Recognition of a DinB superfamily protein by a minibinder

A surface that mixes exposed hydrocarbon with charged groups poses a double problem: a partner must cover the nonpolar side chains while accommodating the charges among them. Such a site, built mostly from helices, lay on a DinB superfamily protein from Bacillales, and a 79-residue minibinder was designed against it. All structures and binding effects described here came from computation rather than measurement.

Target sequence: MEMILLQELYRRFTTIKQQGDEMLTEIAESALTWQPNKDSNSVSILIKHLHGNMLSRATNFLHTDGEKPTRNRSAEFYNDISSKKELLALWQEGWDRLLAMLQNLRPYDVHKYVALRGEQISVIEALTRMLVHYSEHVGQIIYITKLKRS

Starting binder sequence: SREERKRRFIRELRALAAENGKKGNPRYSLVALLIAYLARESDGDFSEVLKIAREANETGDEEKYVEAFRLALEIFSRQ

Predicted structure:
């Protein structure tokens, strides 16, 4: 059971990454900081937030709190970029770190507990929460990209 | 309403988790709770997931629990 649960989650993470990759290939650099309204994140903000979250969760996943003290979360929400190339490098680095962590998990690890801001949760619950969170933000990236095209 | 249907799915899945906890099946209890979490985060129809999960609970069939989880992920991913 545990091996199949991990395999299903890995496949879903790779699927949502691929959907984001396809959208980000075609997006114009000028569109990366576009906000649909004052209360919405841009694609730039969403990528920086995803990157910061993925690095924080995935680094030493089994052994340290999922919220790293070195994370500058507030900086993720500044609506800026240096370039499209640099922003996409953050996107790739975040996913590479996450997928590498997932590939190193054993079926036995599924029932272990990890900390997230001091709360103890099972590995499989932590991964499921990450899938939900990242799916939501990739969906937002896709939606914003399609809106800007039309 | 969609909210009433969603609350029903969550309630029934949590009841399955509690039943498996009483039976000493923590692995199946965990899967039921994960499906309940996915149902909370989705506007999809989890009726077939519930049917499969209840069948799995009645028979103790591990492959049915995996099928229920896979289907729950599929419904969630359509959102």
């Amino acid at each position: 059971m545990e091996m199949i649960l991990l395999q299903e989650l890995y496949r879903r993470f790779t699927t949502i990454k691929q959907q984001g990759d396809e959208m980000l290939t075609e997006i114009a650099e000028s569109a990366l900081t576009w906000q649909p309204n004052k209360d919405s994140n841009s694609v730039s903000i969403l990528i920086k937030h995803l990157h910061g979250n993925m690095l924080s969760r995935a680094t030493n996943f089994l052994h340290t709190d999922g919220e790293k003290p070195t994370r500058n979360r507030s900086a993720e929400f500044y609506n800026d970029i240096s370039s499209k190339k640099e922003l996409l490098a953050l996107w790739q680095e975040g996913w590479d770190r996450l997928l590498a962590m997932l590939q190193n998990l054993r079926p036995y690890d599924v029932h272990k507990y990890v900390a997230l801001r001091g709360e103890q949760i099972s590995v499989i619950e932590a991964l499921t929460r990450m899938l939900v969170h990242y799916s939501e933000h990739v969906g937002q990236i896709i939606y914003i990209t399609k809106l800007k095209r039309s | 309403s969609r909210e009433e249907r969603k609350r029903r799915f969550i309630r029934e899945l949590r009841a399955l988790a509690a039943e498996n906890g009483k039976k000493g099946n923590p692995r199946y209890s965990l899967v039921a709770l994960l499906i309940a979490y996915l149902a909370r985060e989705s506007d999809g129809d989890f009726s077939e997931v519930l049917k499969i999960a209840r069948e799995a609970n009645e028979t103790g069939d591990e492959e049915k629990y995996v099928e229920a989880f896979r289907l729950a992920l599929e419904i969630f991913s359509r959102q």

The binder's helix 2 ran from the target's M1 and H111 along the target helix bearing I124, T128 and V132. Its helix 4 lay mainly against the target's N-terminal helix, from I4 to R12. Each candidate was made from the reference, meaning the best design so far, and compared with it.

The first candidate combined Y37P in helix 2 with E74F in helix 4. The tyrosine had rested on the target's T128, R129 and V132, and the glutamate had formed a salt bridge with target R12. Per the model, the pair probably impaired recognition, and no reliable bound structure emerged. Proline disrupts helices and phenylalanine cannot form an ion pair, so either replacement could have been responsible.

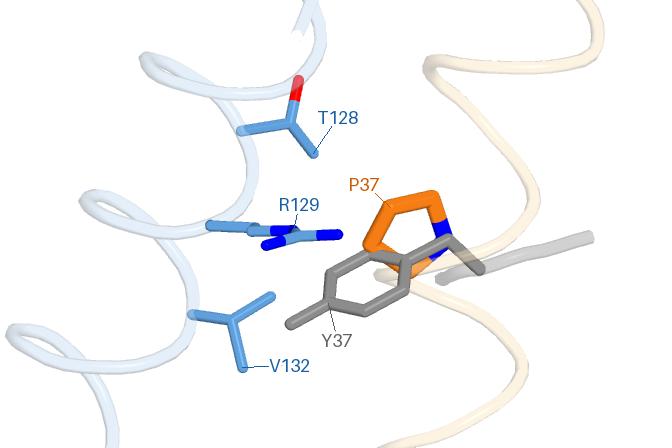
Y37P beside target T128, R129 and V132, with the old side chain gray, the new one orange and the target's residues blue. These views use one predicted model apiece and draw its polar contacts as dashes; only those that persist from model to model count as bonds in the text.

R27M replaced a helix 2 arginine that lay against target M1 and H111 and paired with target E2. In prediction, this variant performed on par with the reference and was not kept. Methionine touched the target's M1, E2, L5, V110 and H111, while binder V31 lost contact with M1. Broader packing may have offset the missing salt bridge.

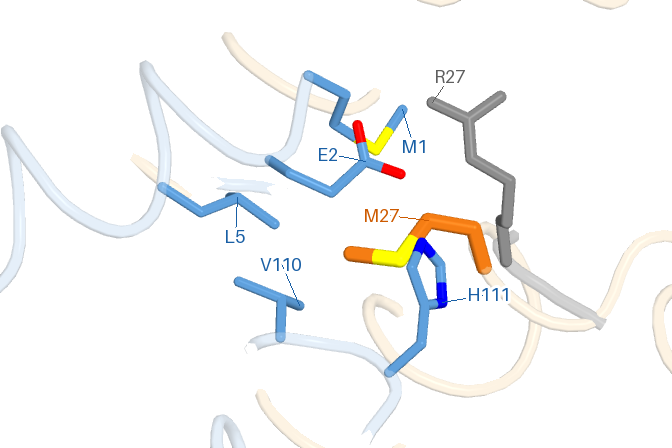
R27M with target M1, E2, L5, V110 and H111.

L34F enlarged a helix 2 side chain that sat on target I124 and E125. It hurt predicted binding, and the binder could not be placed with confidence. A rigid ring may not have fitted the space that leucine occupied.

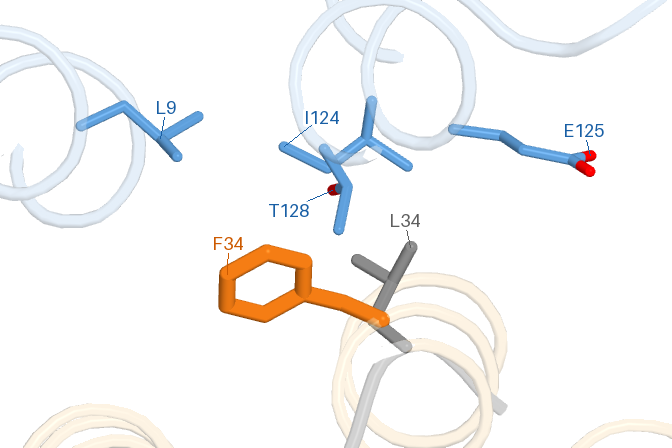
L34F with target L9, I124, E125 and T128.

R27Q and E74R together altered the binder's partners for target E2 and R12, respectively. The model expected binding to fall and gave no dependable arrangement. Glutamine removed one attracting charge and arginine put like charge near R12, but their effects could not be separated.

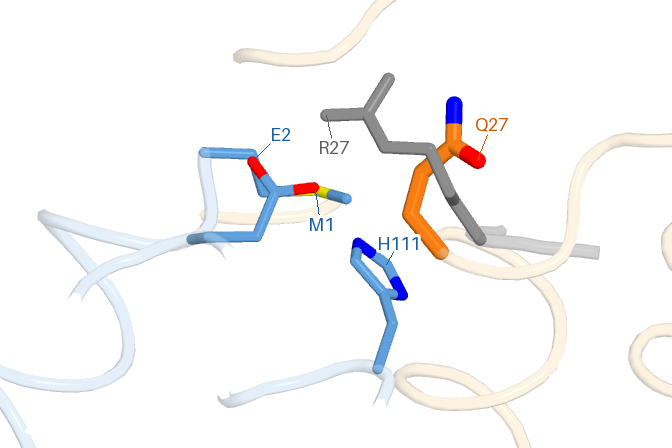
R27Q with target M1, E2 and H111.

V31R replaced a small helix 2 side chain in contact with target M1. According to the model, it probably impaired recognition severely, leaving the complex uncertain. A long, charged group likely suited this nonpolar contact poorly.

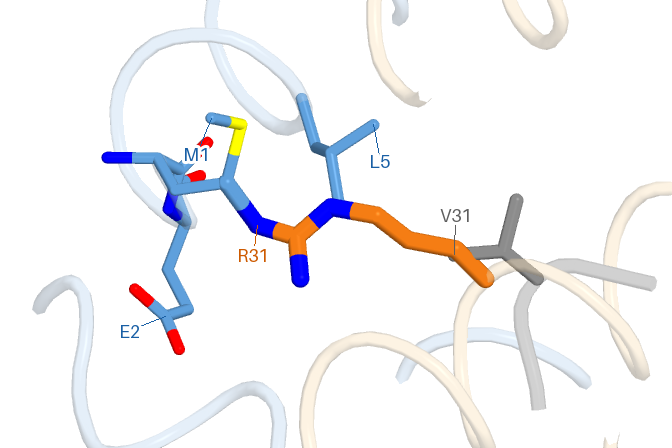
V31R with target M1, E2 and L5.

L30E put a carboxylate where a helix 2 leucine had leaned on target I124. Against the target, this variant was predicted to perform far better, and it became the reference. Glutamate kept the I124 contact and formed hydrogen bonds with target H111 and S122. These apparently outweighed the nearby like charge of target E125.

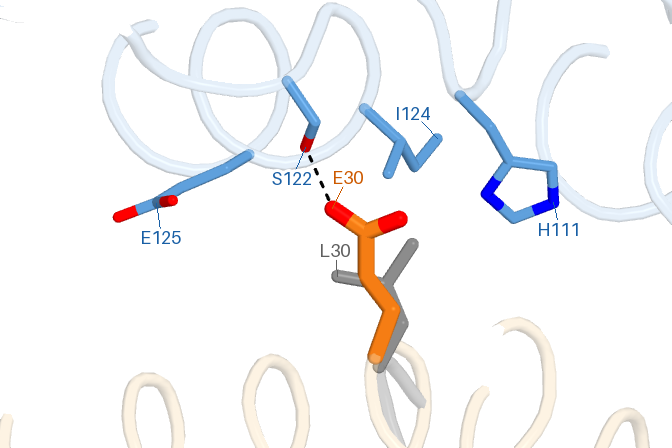
L30E with target H111, S122, I124 and E125.

E30I exchanged that glutamate, with its bonds to target H111 and S122, for a branched hydrocarbon. Predicted binding suffered greatly, and no trustworthy complex was found. Isoleucine, like the original leucine, offers no side-chain hydrogen bonds, which probably explained the loss.

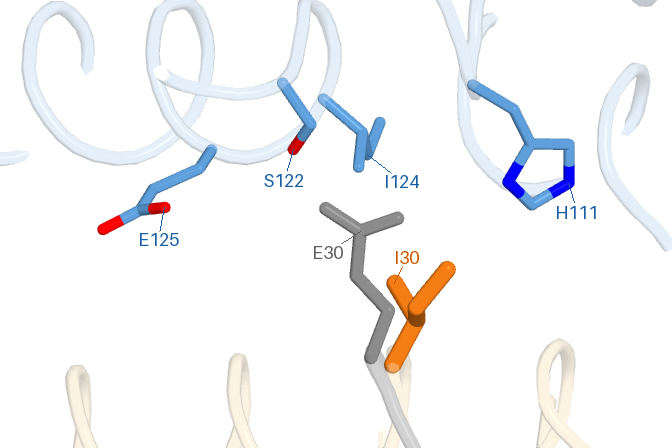
E30I with target H111, S122, I124 and E125.

R70A shortened a helix 4 arginine that both lay against target E8 and paired with its charge. For this replacement, the model expected binding to fall. Alanine still touched E8, suggesting that contact without the salt bridge was insufficient.

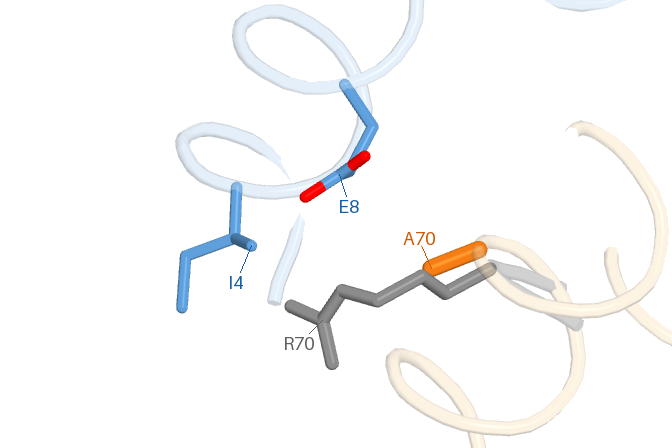
R70A with target I4 and E8.

R70E reversed the charge of the same partner of target E8. Per the model, it probably weakened recognition. Glutamate stayed against E8 but brought like charges together, again pointing to the value of the ion pair.

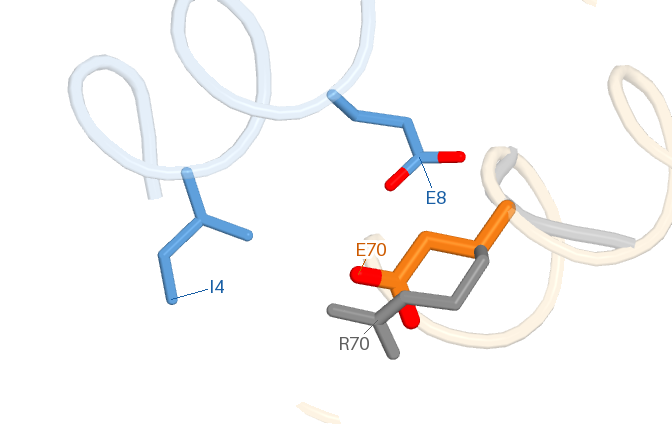
R70E with target I4 and E8.

Y37N removed the binder ring that covered target T128, R129 and V132. The variant performed far worse than the reference in prediction, with no credible placement on the target. Asparagine was probably too short to cover this patch, which the earlier proline would also have left exposed.

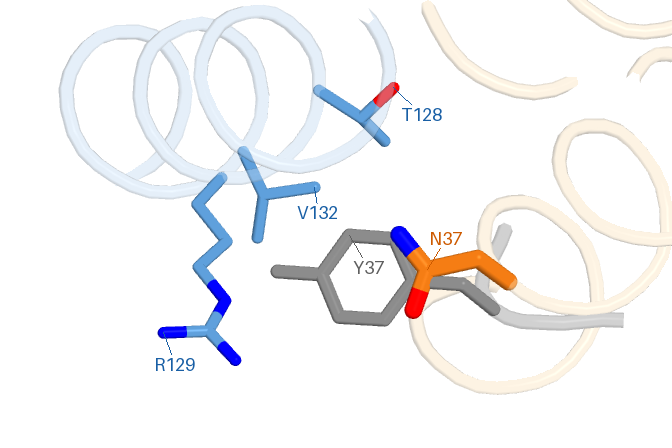
Y37N with target T128, R129 and V132.

V31A trimmed the valine that touched target M1. It badly hurt predicted binding and left the binder's position unresolved. Since both arginine and alanine fared poorly here, the position seemed to need a nonpolar group of about valine's size.

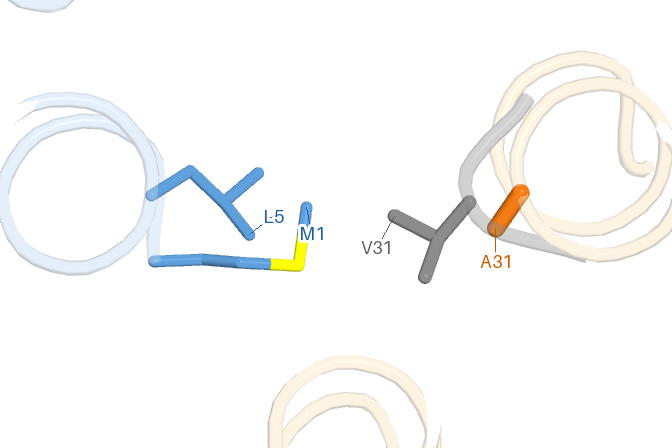
V31A with target M1 and L5.

R27K offered a different cation in place of the arginine that met target M1, E2 and H111. The model expected binding to decline. Lysine kept the same contacts, salt bridge included, so these did not explain the result. Taken with methionine's neutral outcome, this suggested that charge alone did not govern the position.

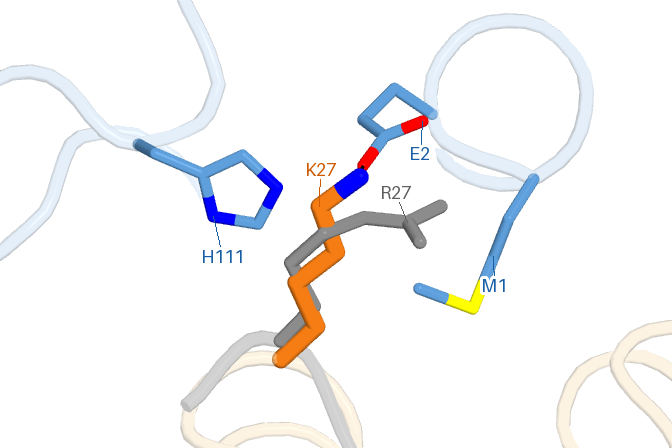
R27K with target M1, E2 and H111.

E30H substituted an imidazole for the carboxylate bonded to target H111 and S122. By the model's account, it probably impaired recognition greatly. Histidine bonded to H111 but lost S122 and I124. Elsewhere, binder Y37 left target T128, and binder E62 lost a hydrogen bond it had been making to the backbone of target M1. Polarity alone seemed unable to replace glutamate's reach and geometry.

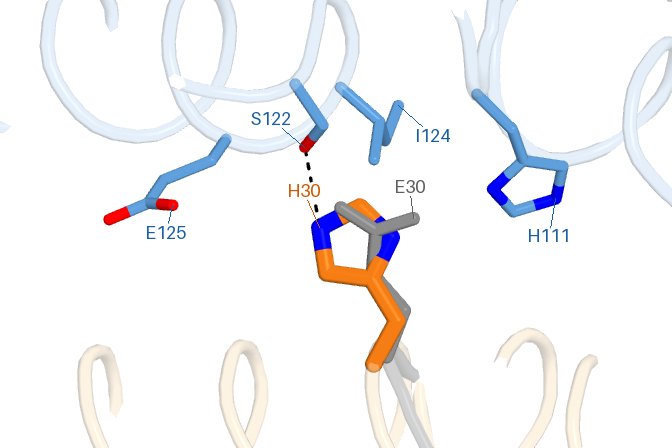
E30H with target H111, S122, I124 and E125.

Y28F removed the hydroxyl from a helix 2 ring lying on target M1. Its predicted performance matched that of the reference, which stayed in place. Phenylalanine retained the contact, although binder E62 again lost its bond to the M1 backbone. Neither that bond nor the hydroxyl appeared essential.

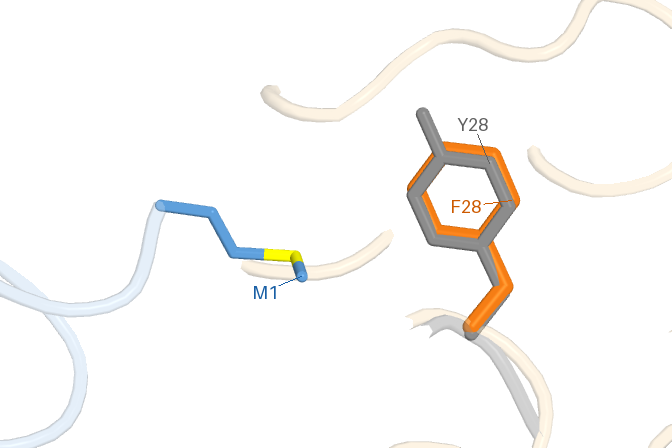
Y28F with target M1.

R70W placed an indole where arginine had paired with target E8. It hurt predicted binding severely, and no convincing complex resulted. Tryptophan lacked the positive charge, as alanine and glutamate had, and its bulk may have added crowding.

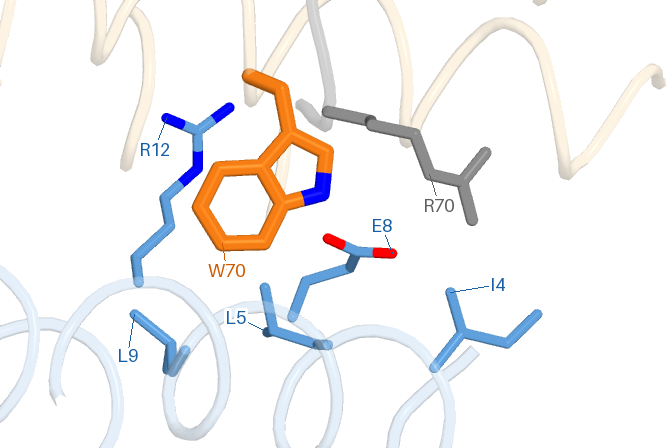
R70W with target I4, L5, E8, L9 and R12.

E41K reversed the charge of a helix 2 residue resting on target V132. The model expected binding to rise, and this candidate, which retained E30, became the reference. Lysine touched V132 just as glutamate had. A better electrostatic match with nearby target E136 was a possible reason, though no salt bridge appeared.

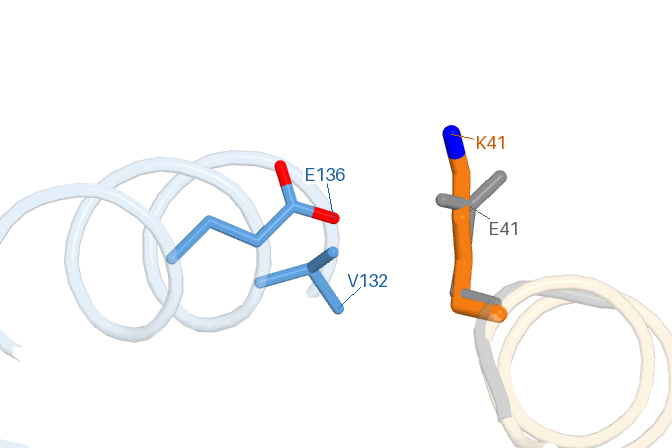
E41K with target V132 and E136.

G60N was paired with E74D. The glycine lay in a binder loop without persistent target contact, and the glutamate by this stage only grazed target R12. Per the model, the pair probably enhanced recognition, and both replacements were kept. Aspartate formed a salt bridge with R12, while asparagine made no lasting contact. The shorter acid may have positioned its charge better, but neither replacement was tested alone.

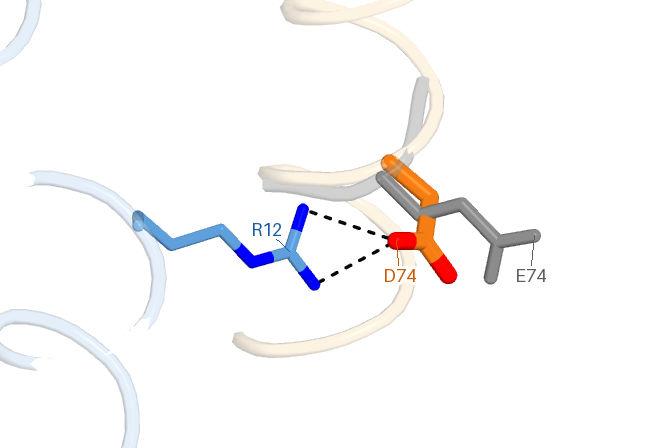
E74D with target R12.

The best design overall thus carried L30E, E41K, G60N and E74D. It was predicted to bind far better than the starting design, with a confidently modelled interface.

Final binder sequence: SREERKRRFIRELRALAAENGKKGNPRYSEVALLIAYLARKSDGDFSEVLKIAREANETNDEEKYVEAFRLALDIFSRQ

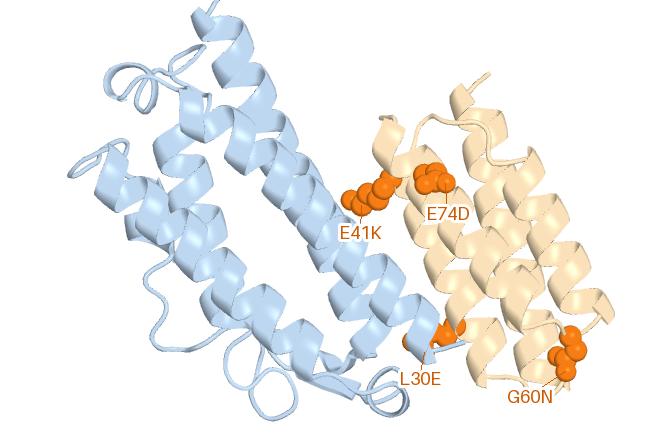
The final complex, with the target pale blue, the binder pale orange and the side chains that differ from the start as orange spheres.

The predictions favored a binder that combined closely fitted packing with well-placed polar groups. On helix 2, they favored glutamate at position 30 to bond with target H111 and S122, valine at 31 against target M1, leucine at 34 on target I124 and E125, and tyrosine at 37 across target T128, R129 and V132. Position 27 accepted arginine or methionine, position 28 accepted either aromatic ring tried, and position 41 did better with lysine than glutamate. On helix 4, they favored arginine at 70 opposite target E8 and, less certainly, aspartate at 74 opposite target R12. Binder L38, E62, V66, F69, L73 and F76 supplied further packing but were never varied.

The predictions argued against hydrocarbon or histidine at binder position 30, a much larger or smaller residue at 31, phenylalanine at 34, a short side chain at 37, lysine at 27, and giving up the positive charge at 70.